Minibinder design against a Bilophila phage tail assembly protein

The target is a phage tail assembly protein from Bilophila, or possibly one domain of it.

Target sequence: MEKTAQATLSAPITVQGKKTDILTLRRATLGDDEDAMDMAISFNRGNNPVTVELCTLSIVTGVPYDVLRTLDEDDIGAIRAAHNSLRPTKPKKKEEAETATATTQGEGSTASA

Starting binder sequence: SLRERVMAAKRYLGRVAEEMARRGVSEADVAEFRGQRDFYFGLFEYHLDYMEANPSDDEEAREWRRRLARFARKFVGLARALARRLIREAARQ

Folding the sequences together gives this model.
Amino acid sequence: MEKTAQATLSAPITVQGKKTDILTLRRATLGDDEDAMDMAISFNRGNNPVTVELCTLSIVTGVPYDVLRTLDEDDIGAIRAAHNSLRPTKPKKKEEAETATATTQGEGSTASA
Amino acid sequence: SLRERVMAAKRYLGRVAEEMARRGVSEADVAEFRGQRDFYFGLFEYHLDYMEANPSDDEEAREWRRRLARFARKFVGLARALARRLIREAARQ
Repeated sequence: MEKTAQATLSAPITVQGKKTDILTLRRATLGDDEDAMDMAISFNRGNNPVTVELCTLSIVTGVPYDVLRTLDEDDIGAIRAAHNSLRPTKPKKKEEAETATATTQGEGSTASA
Repeated sequence: SLRERVMAAKRYLGRVAEEMARRGVSEADVAEFRGQRDFYFGLFEYHLDYMEANPSDDEEAREWRRRLARFARKFVGLARALARRLIREAARQ
């Protein structure tokens, strides 16, 4: 169930005829990421990471892309942070076996999406 | 394997970036190209990590692997097209 996050906006926006200042995001799937690229391609900006990211946020919030583009930097930042909180940098360690006591704190670099 | 193919594509685009620099594409445009590569391959690697942490050979899992391969090929196509355009523009000065 479960994996949702919320972003609180500094001012309400209208989504589907209803004002809201709280957006609920679901975790993006592989299909959502591909759909975001396809959406950005339709704008002739498929290789633009900013555009692809906004398309992803549009898909997982249900807020139209054009509305997201009107938000200020702090509000987009809040939405992006909520999105990133749902996408762990390292989904899971493989099985147990081999990391013979490699002290996990001494080893890691964090992967980022 | 799928990860090997994805990582080979990532290395290929690294060589494309080097060619862009050699052909006179600006440092800013090469850096942006590398940022695009890192952004998309970050997504691909995240999904590879997820699939490897949840291994399966059923038909749905095979379909998701094919979908990721298609997604990666789509980006490589866009990146190549951009690189060719920028190289051409650099040649005109």

All structures and binding outcomes here are computed predictions, not experimental measurements.

Round 1 tries R70Y on binder helix 3, where the arginine forms a salt bridge with target E34. Essentially no effect on affinity is expected, and the starting design stays in place. The tyrosine only grazes E34, which suggests that this particular salt bridge contributes little.

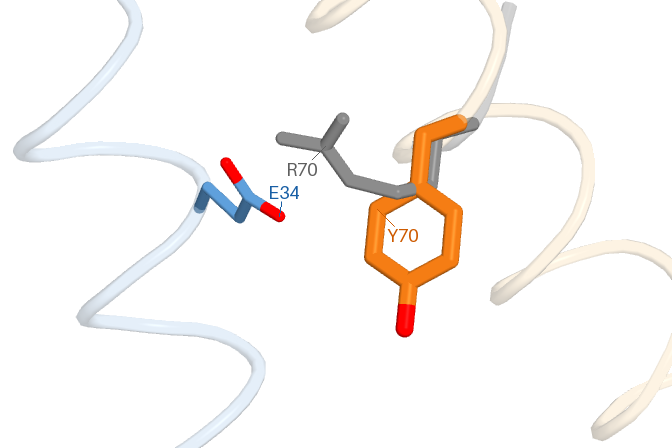
R70Y beside target E34, with the old side chain in gray, the new one in orange and the target in blue, as in all close-ups. Here and below, any dashes link polar atoms that lie close in one sampled model; only those that persist from model to model count as bonds in the text.

Round 2 tries H47Y on binder helix 2. The histidine rests against target L30 and hydrogen bonds to target D33. With this mutation, binding is expected to decrease relative to the best design so far, so H47 stays. The tyrosine contacts target T29, L30 and D33, with hydrogen bonds to the backbone of T29 and L30 and to D33 and R87, while binder Y46 picks up target T89. These added contacts do not explain the loss, though the larger ring may be harder to accommodate.

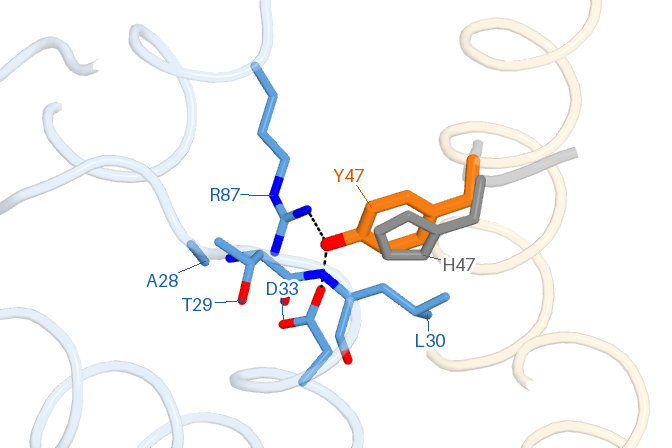
H47Y with target A28, T29, L30, D33 and R87.

Round 3 tests L43I, at a helix 2 leucine that lies against target D33. The variant is predicted to be about on par with the best design so far and is not kept. Isoleucine maintains the D33 contact, although binder W64 loses touch with target L30. A nonpolar side chain of the same size seems able to do the same job.

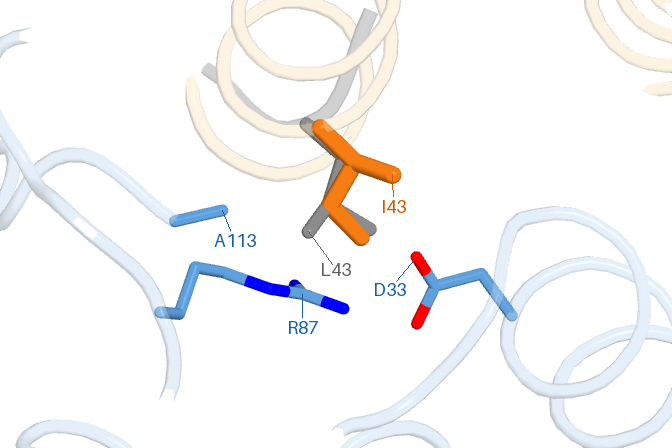
L43I with target D33, R87 and A113.

Round 4 makes Y46Q on helix 2, where the tyrosine leans on target loop residues R87 and P88. Predicted affinity after Y46Q stands far below that of the best design so far, and the tyrosine is retained. The variant cannot be placed reliably on the target, so its contacts are unknown. A broad ring plausibly gives arginine and proline a packing surface that glutamine cannot supply.

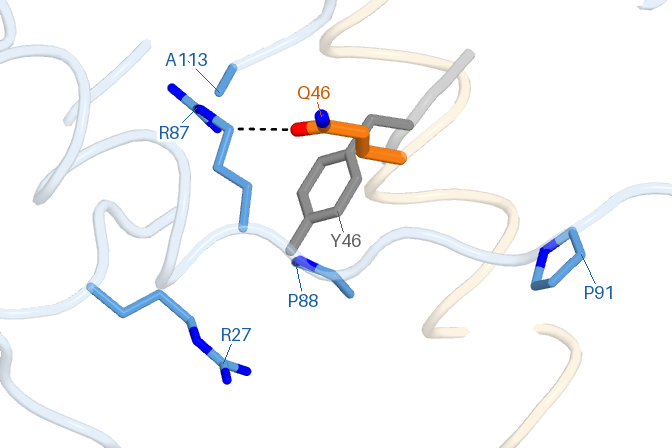
Y46Q with target R27, R87, P88, P91 and A113.

Round 5 introduces A81R at a helix 3 alanine with no lasting target contact. In the model, A81R appears to have little effect on binding, and it is set aside. The binder shifts on the target, but the arginine also finds no stable partner, probably because the position lies outside the binding surface.

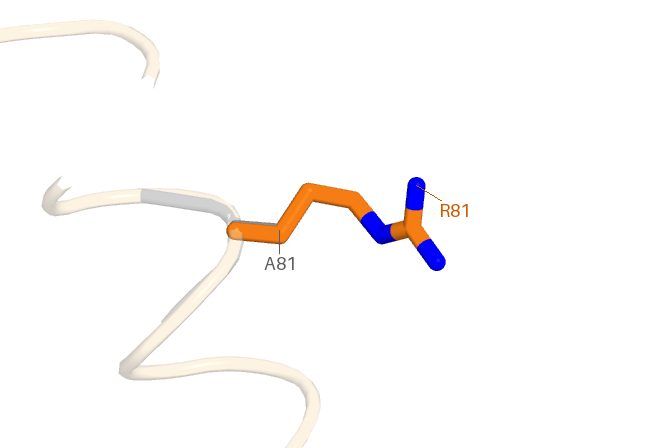
A81R with the old binder laid onto the new pose and no target residue near enough to draw.

Round 6 tries F71D on helix 3, where the phenylalanine sits against target L30, D33, E34 and M37. Checked in silico, it looks like a downgrade, and F71 stays. The aspartate contacts only E34, putting like charges close together. The binder shifts, and its K74 loses the salt bridge to target E34 while gaining contact with target I41. Lost ring packing, compounded by repulsion, is the likely cause.

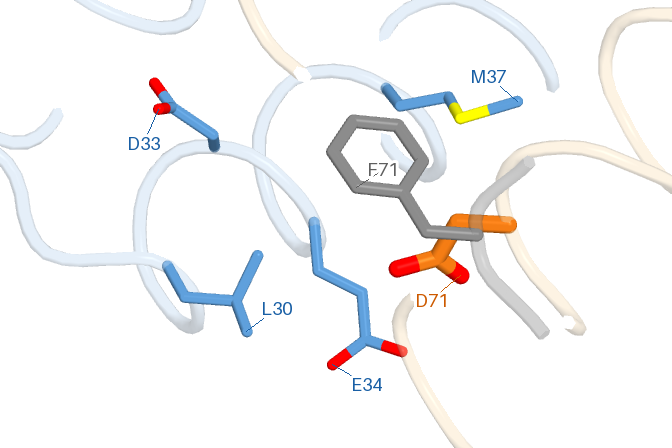
F71D with target L30, D33, E34 and M37.

Round 7 tests Y50L, at a helix 2 tyrosine that makes no consistent contact with the target. The predicted effect on affinity is beneficial, and the Y50L variant becomes the best design so far. Leucine makes no consistent contact either, so the contacts do not explain the gain. Its stronger preference for helices might steady this part of the binder.

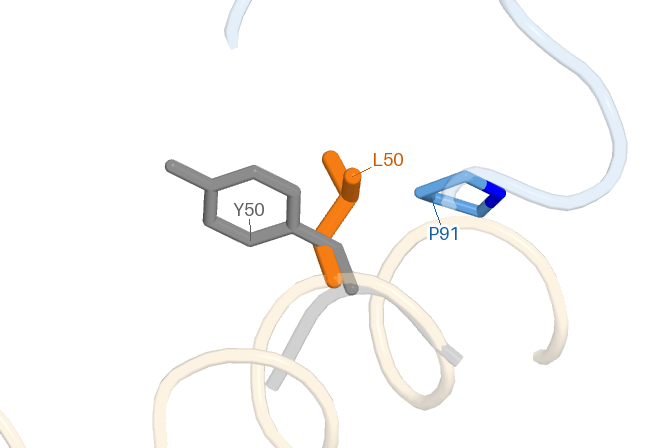
Y50L with target P91.

Round 8 adds L43S to the Y50L design, replacing the leucine that meets target D33. Once serine is in place, binding is expected to fall sharply relative to the best design so far, and the mutation is dropped. No dependable bound arrangement emerges. Since isoleucine is tolerated here, the position probably needs nonpolar bulk that a small polar residue lacks.

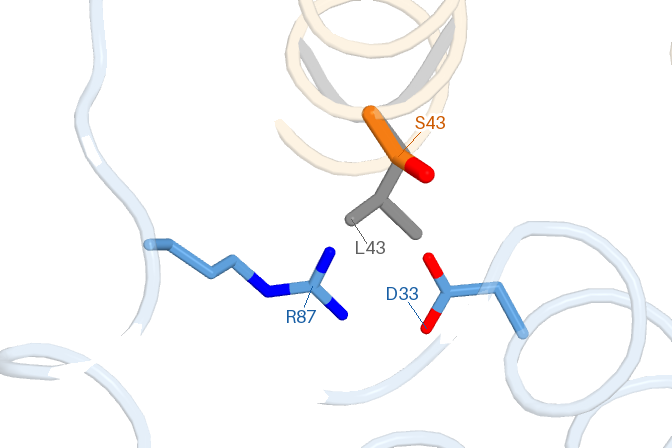
L43S laid onto the earlier design's pose, with target D33 and R87.

Round 9 tries F71H, at the ring that spans target L30, D33, E34 and M37. The binder is predicted to be looser than the best design so far, so phenylalanine remains. Histidine keeps E34 and M37 and hydrogen bonds to target D38, but gives up L30 and D33. Binder W64 gains contact with target G31, and binder K74 again loses its salt bridge to E34. Together with F71D, this suggests that broad nonpolar coverage is worth more here than an added polar interaction.

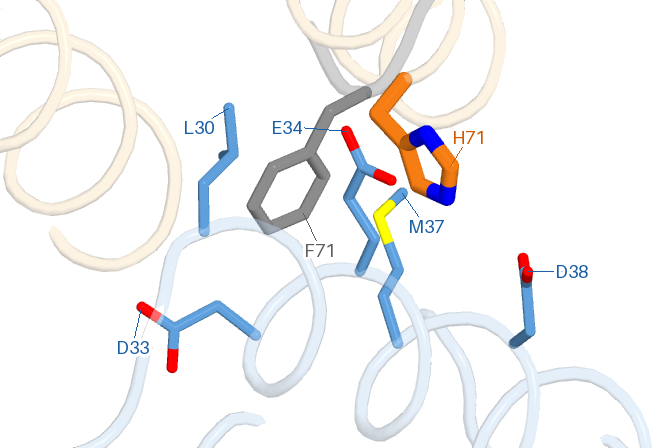
F71H with target L30, D33, E34, M37 and D38.

Round 10 makes H47I, replacing the histidine that touches target L30 and hydrogen bonds to target D33. Computed affinity after H47I stands far below that of the best design so far, and the change is discarded. The variant's position on the target is too uncertain to read contacts from. Isoleucine has neither a flat ring nor a side-chain donor for D33, and either absence could matter.

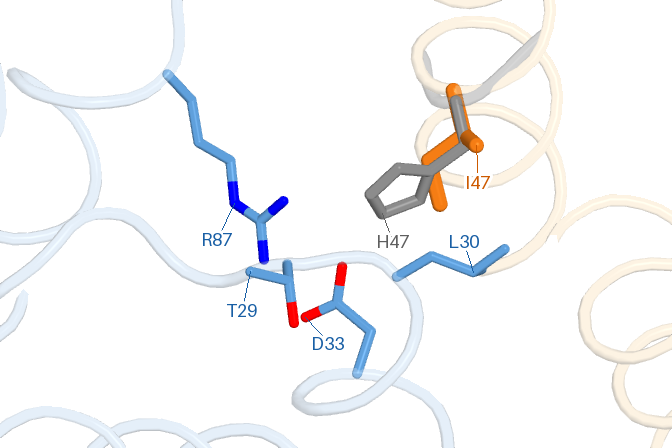
H47I laid onto the earlier design's pose, with target T29, L30, D33 and R87.

Round 11 tests Y46E, at a tyrosine that in the current design lies against target R87. In the model, Y46E appears to impair binding severely, and Y46 stays. There is no trustworthy bound pose to inspect. Glutamate could in principle pair with R87, but its sharing the fate of glutamine suggests that the site depends on ring packing more than on charge.

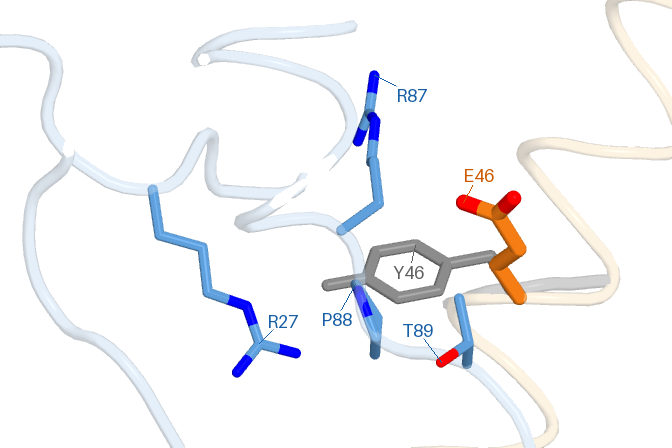
Y46E with target R27, R87, P88 and T89.

Round 12 introduces W64D on helix 3, where the tryptophan rests on target L30. Checked computationally, it looks like an upgrade, and Y50L+W64D becomes the best design so far. The aspartate hardly reaches L30, so new contacts do not account for the result. The tryptophan contact seems dispensable, and a small polar residue may be more comfortable at this edge of the interface.

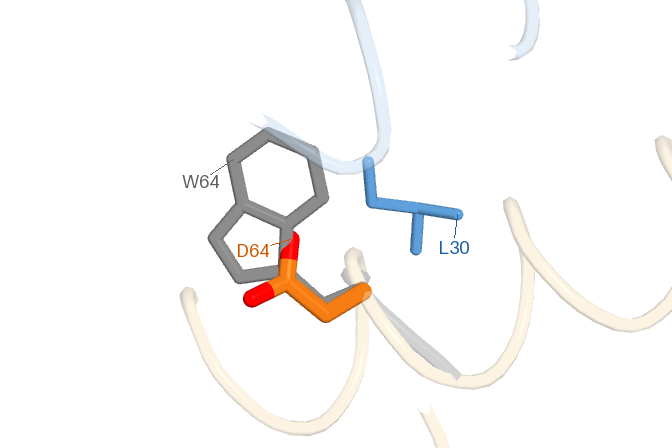
W64D with target L30, the old binder laid onto the new pose.

Round 13 tries K74N on helix 3. The lysine forms salt bridges with target E34 and D38 and lies along target M37. The predicted effect on affinity is strongly detrimental, and K74 is retained. Asparagine only brushes M37 and D38, and the salt bridges are gone. It probably lacks both the reach and the positive charge that this acidic face of the target helix favors.

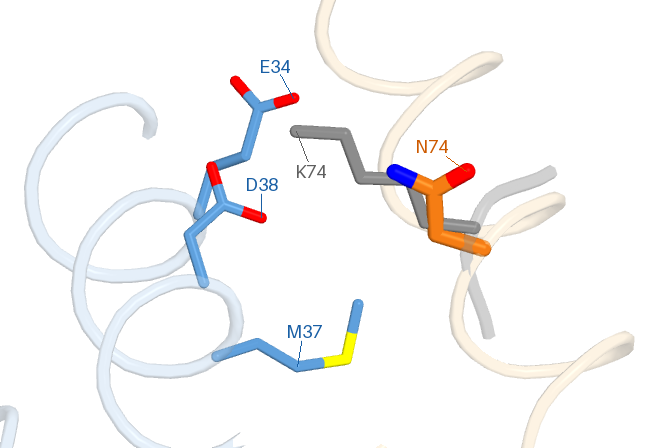
K74N with target E34, M37 and D38.

Round 14 makes R67W on helix 3, where the arginine now contacts target L30 and forms a salt bridge with target E34. With tryptophan there, binding is expected to drop steeply relative to the best design so far, so R67 stays. The binder shifts, and the new ring meets target G31 and hydrogen bonds to E34. A neutral hydrogen bond is likely a poor substitute for the charge pair, and the rigid ring may disturb the fit.

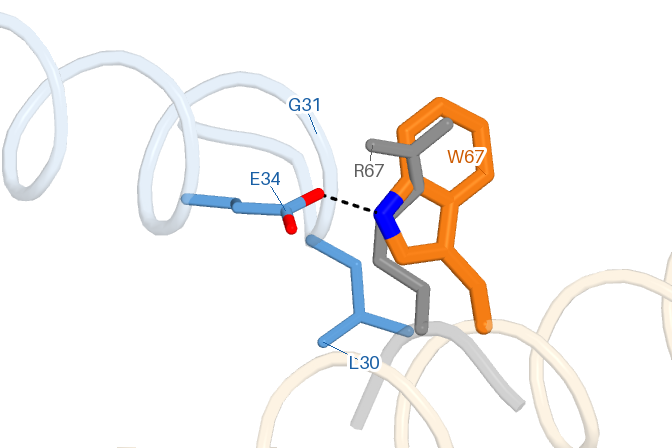
R67W with target L30, G31 and E34.

Round 15 tests H47R, at the histidine that pairs with target D33 and sits against target L30. The binder is predicted to be much looser than the best design so far, and histidine is kept. Arginine forms a salt bridge with D33, hydrogen bonds to the backbone of target A28 and T29, and contacts T29 and L30, but it also brings positive charge close to target R87. Repulsion may contribute, though the tyrosine and isoleucine results point to a broader need for a compact polar ring.

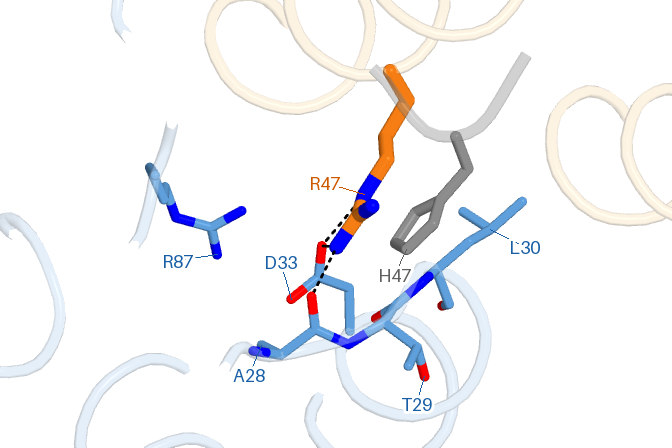
H47R with target A28, T29, L30, D33 and R87.

Round 16 introduces F75E on helix 3, where the phenylalanine contacts target M37. Modelled affinity after F75E stands above that of the best design so far, and the mutation is carried forward. The glutamate only skims M37. Binder Q36 now hydrogen bonds to target N47 in place of its earlier bond to that residue's backbone, and loses contact with target P49. These changes do not clearly explain the gain, though removing a bulky ring may let neighboring residues settle.

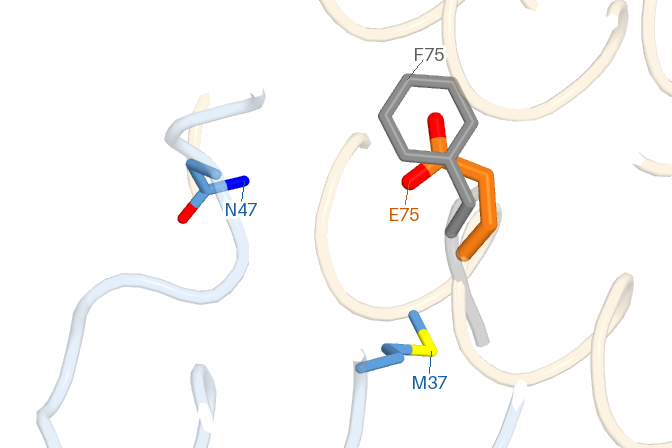
F75E with target M37 and N47.

The best design overall is Y50L+W64D+F75E. It is predicted to bind far better than the starting design, and its interface is modelled with confidence.

Final binder sequence: SLRERVMAAKRYLGRVAEEMARRGVSEADVAEFRGQRDFYFGLFEYHLDLMEANPSDDEEAREDRRRLARFARKEVGLARALARRLIREAARQ

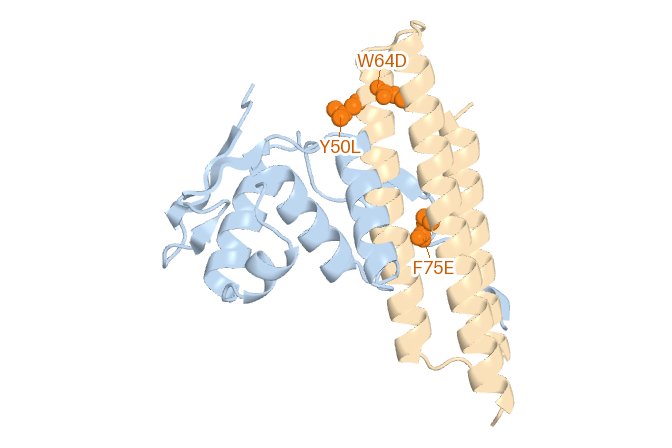
The whole final complex, with the target in pale blue, the binder in pale orange and the side chains of Y50L+W64D+F75E as orange spheres.

The predictions favor a binder that covers target L30 and M37 with nonpolar groups and meets the nearby acidic residues with long, positive side chains. On binder helix 3, that means phenylalanine at 71, arginine at 67 for target E34, and lysine at 74 for target E34 and D38. On helix 2, it means an aromatic ring at 46 against target R87 and P88, histidine at 47 for target D33, and leucine or isoleucine at 43. Binder Q36, F39, Y40, L68, L78 and L82 complete the modelled interface, but their preferences are untested.

The predicted gains come from replacing large aromatics that have little or no target contact, with leucine at binder position 50, aspartate at 64 and glutamate at 75, while the changes tried at 70 and 81 make little difference. The predictions argue against a small polar residue at 43, polar replacements for the rings at 46 and 71, and neutral replacements at 67 and 74. They also argue against exchanging H47, even for a side chain that appears to make more contacts.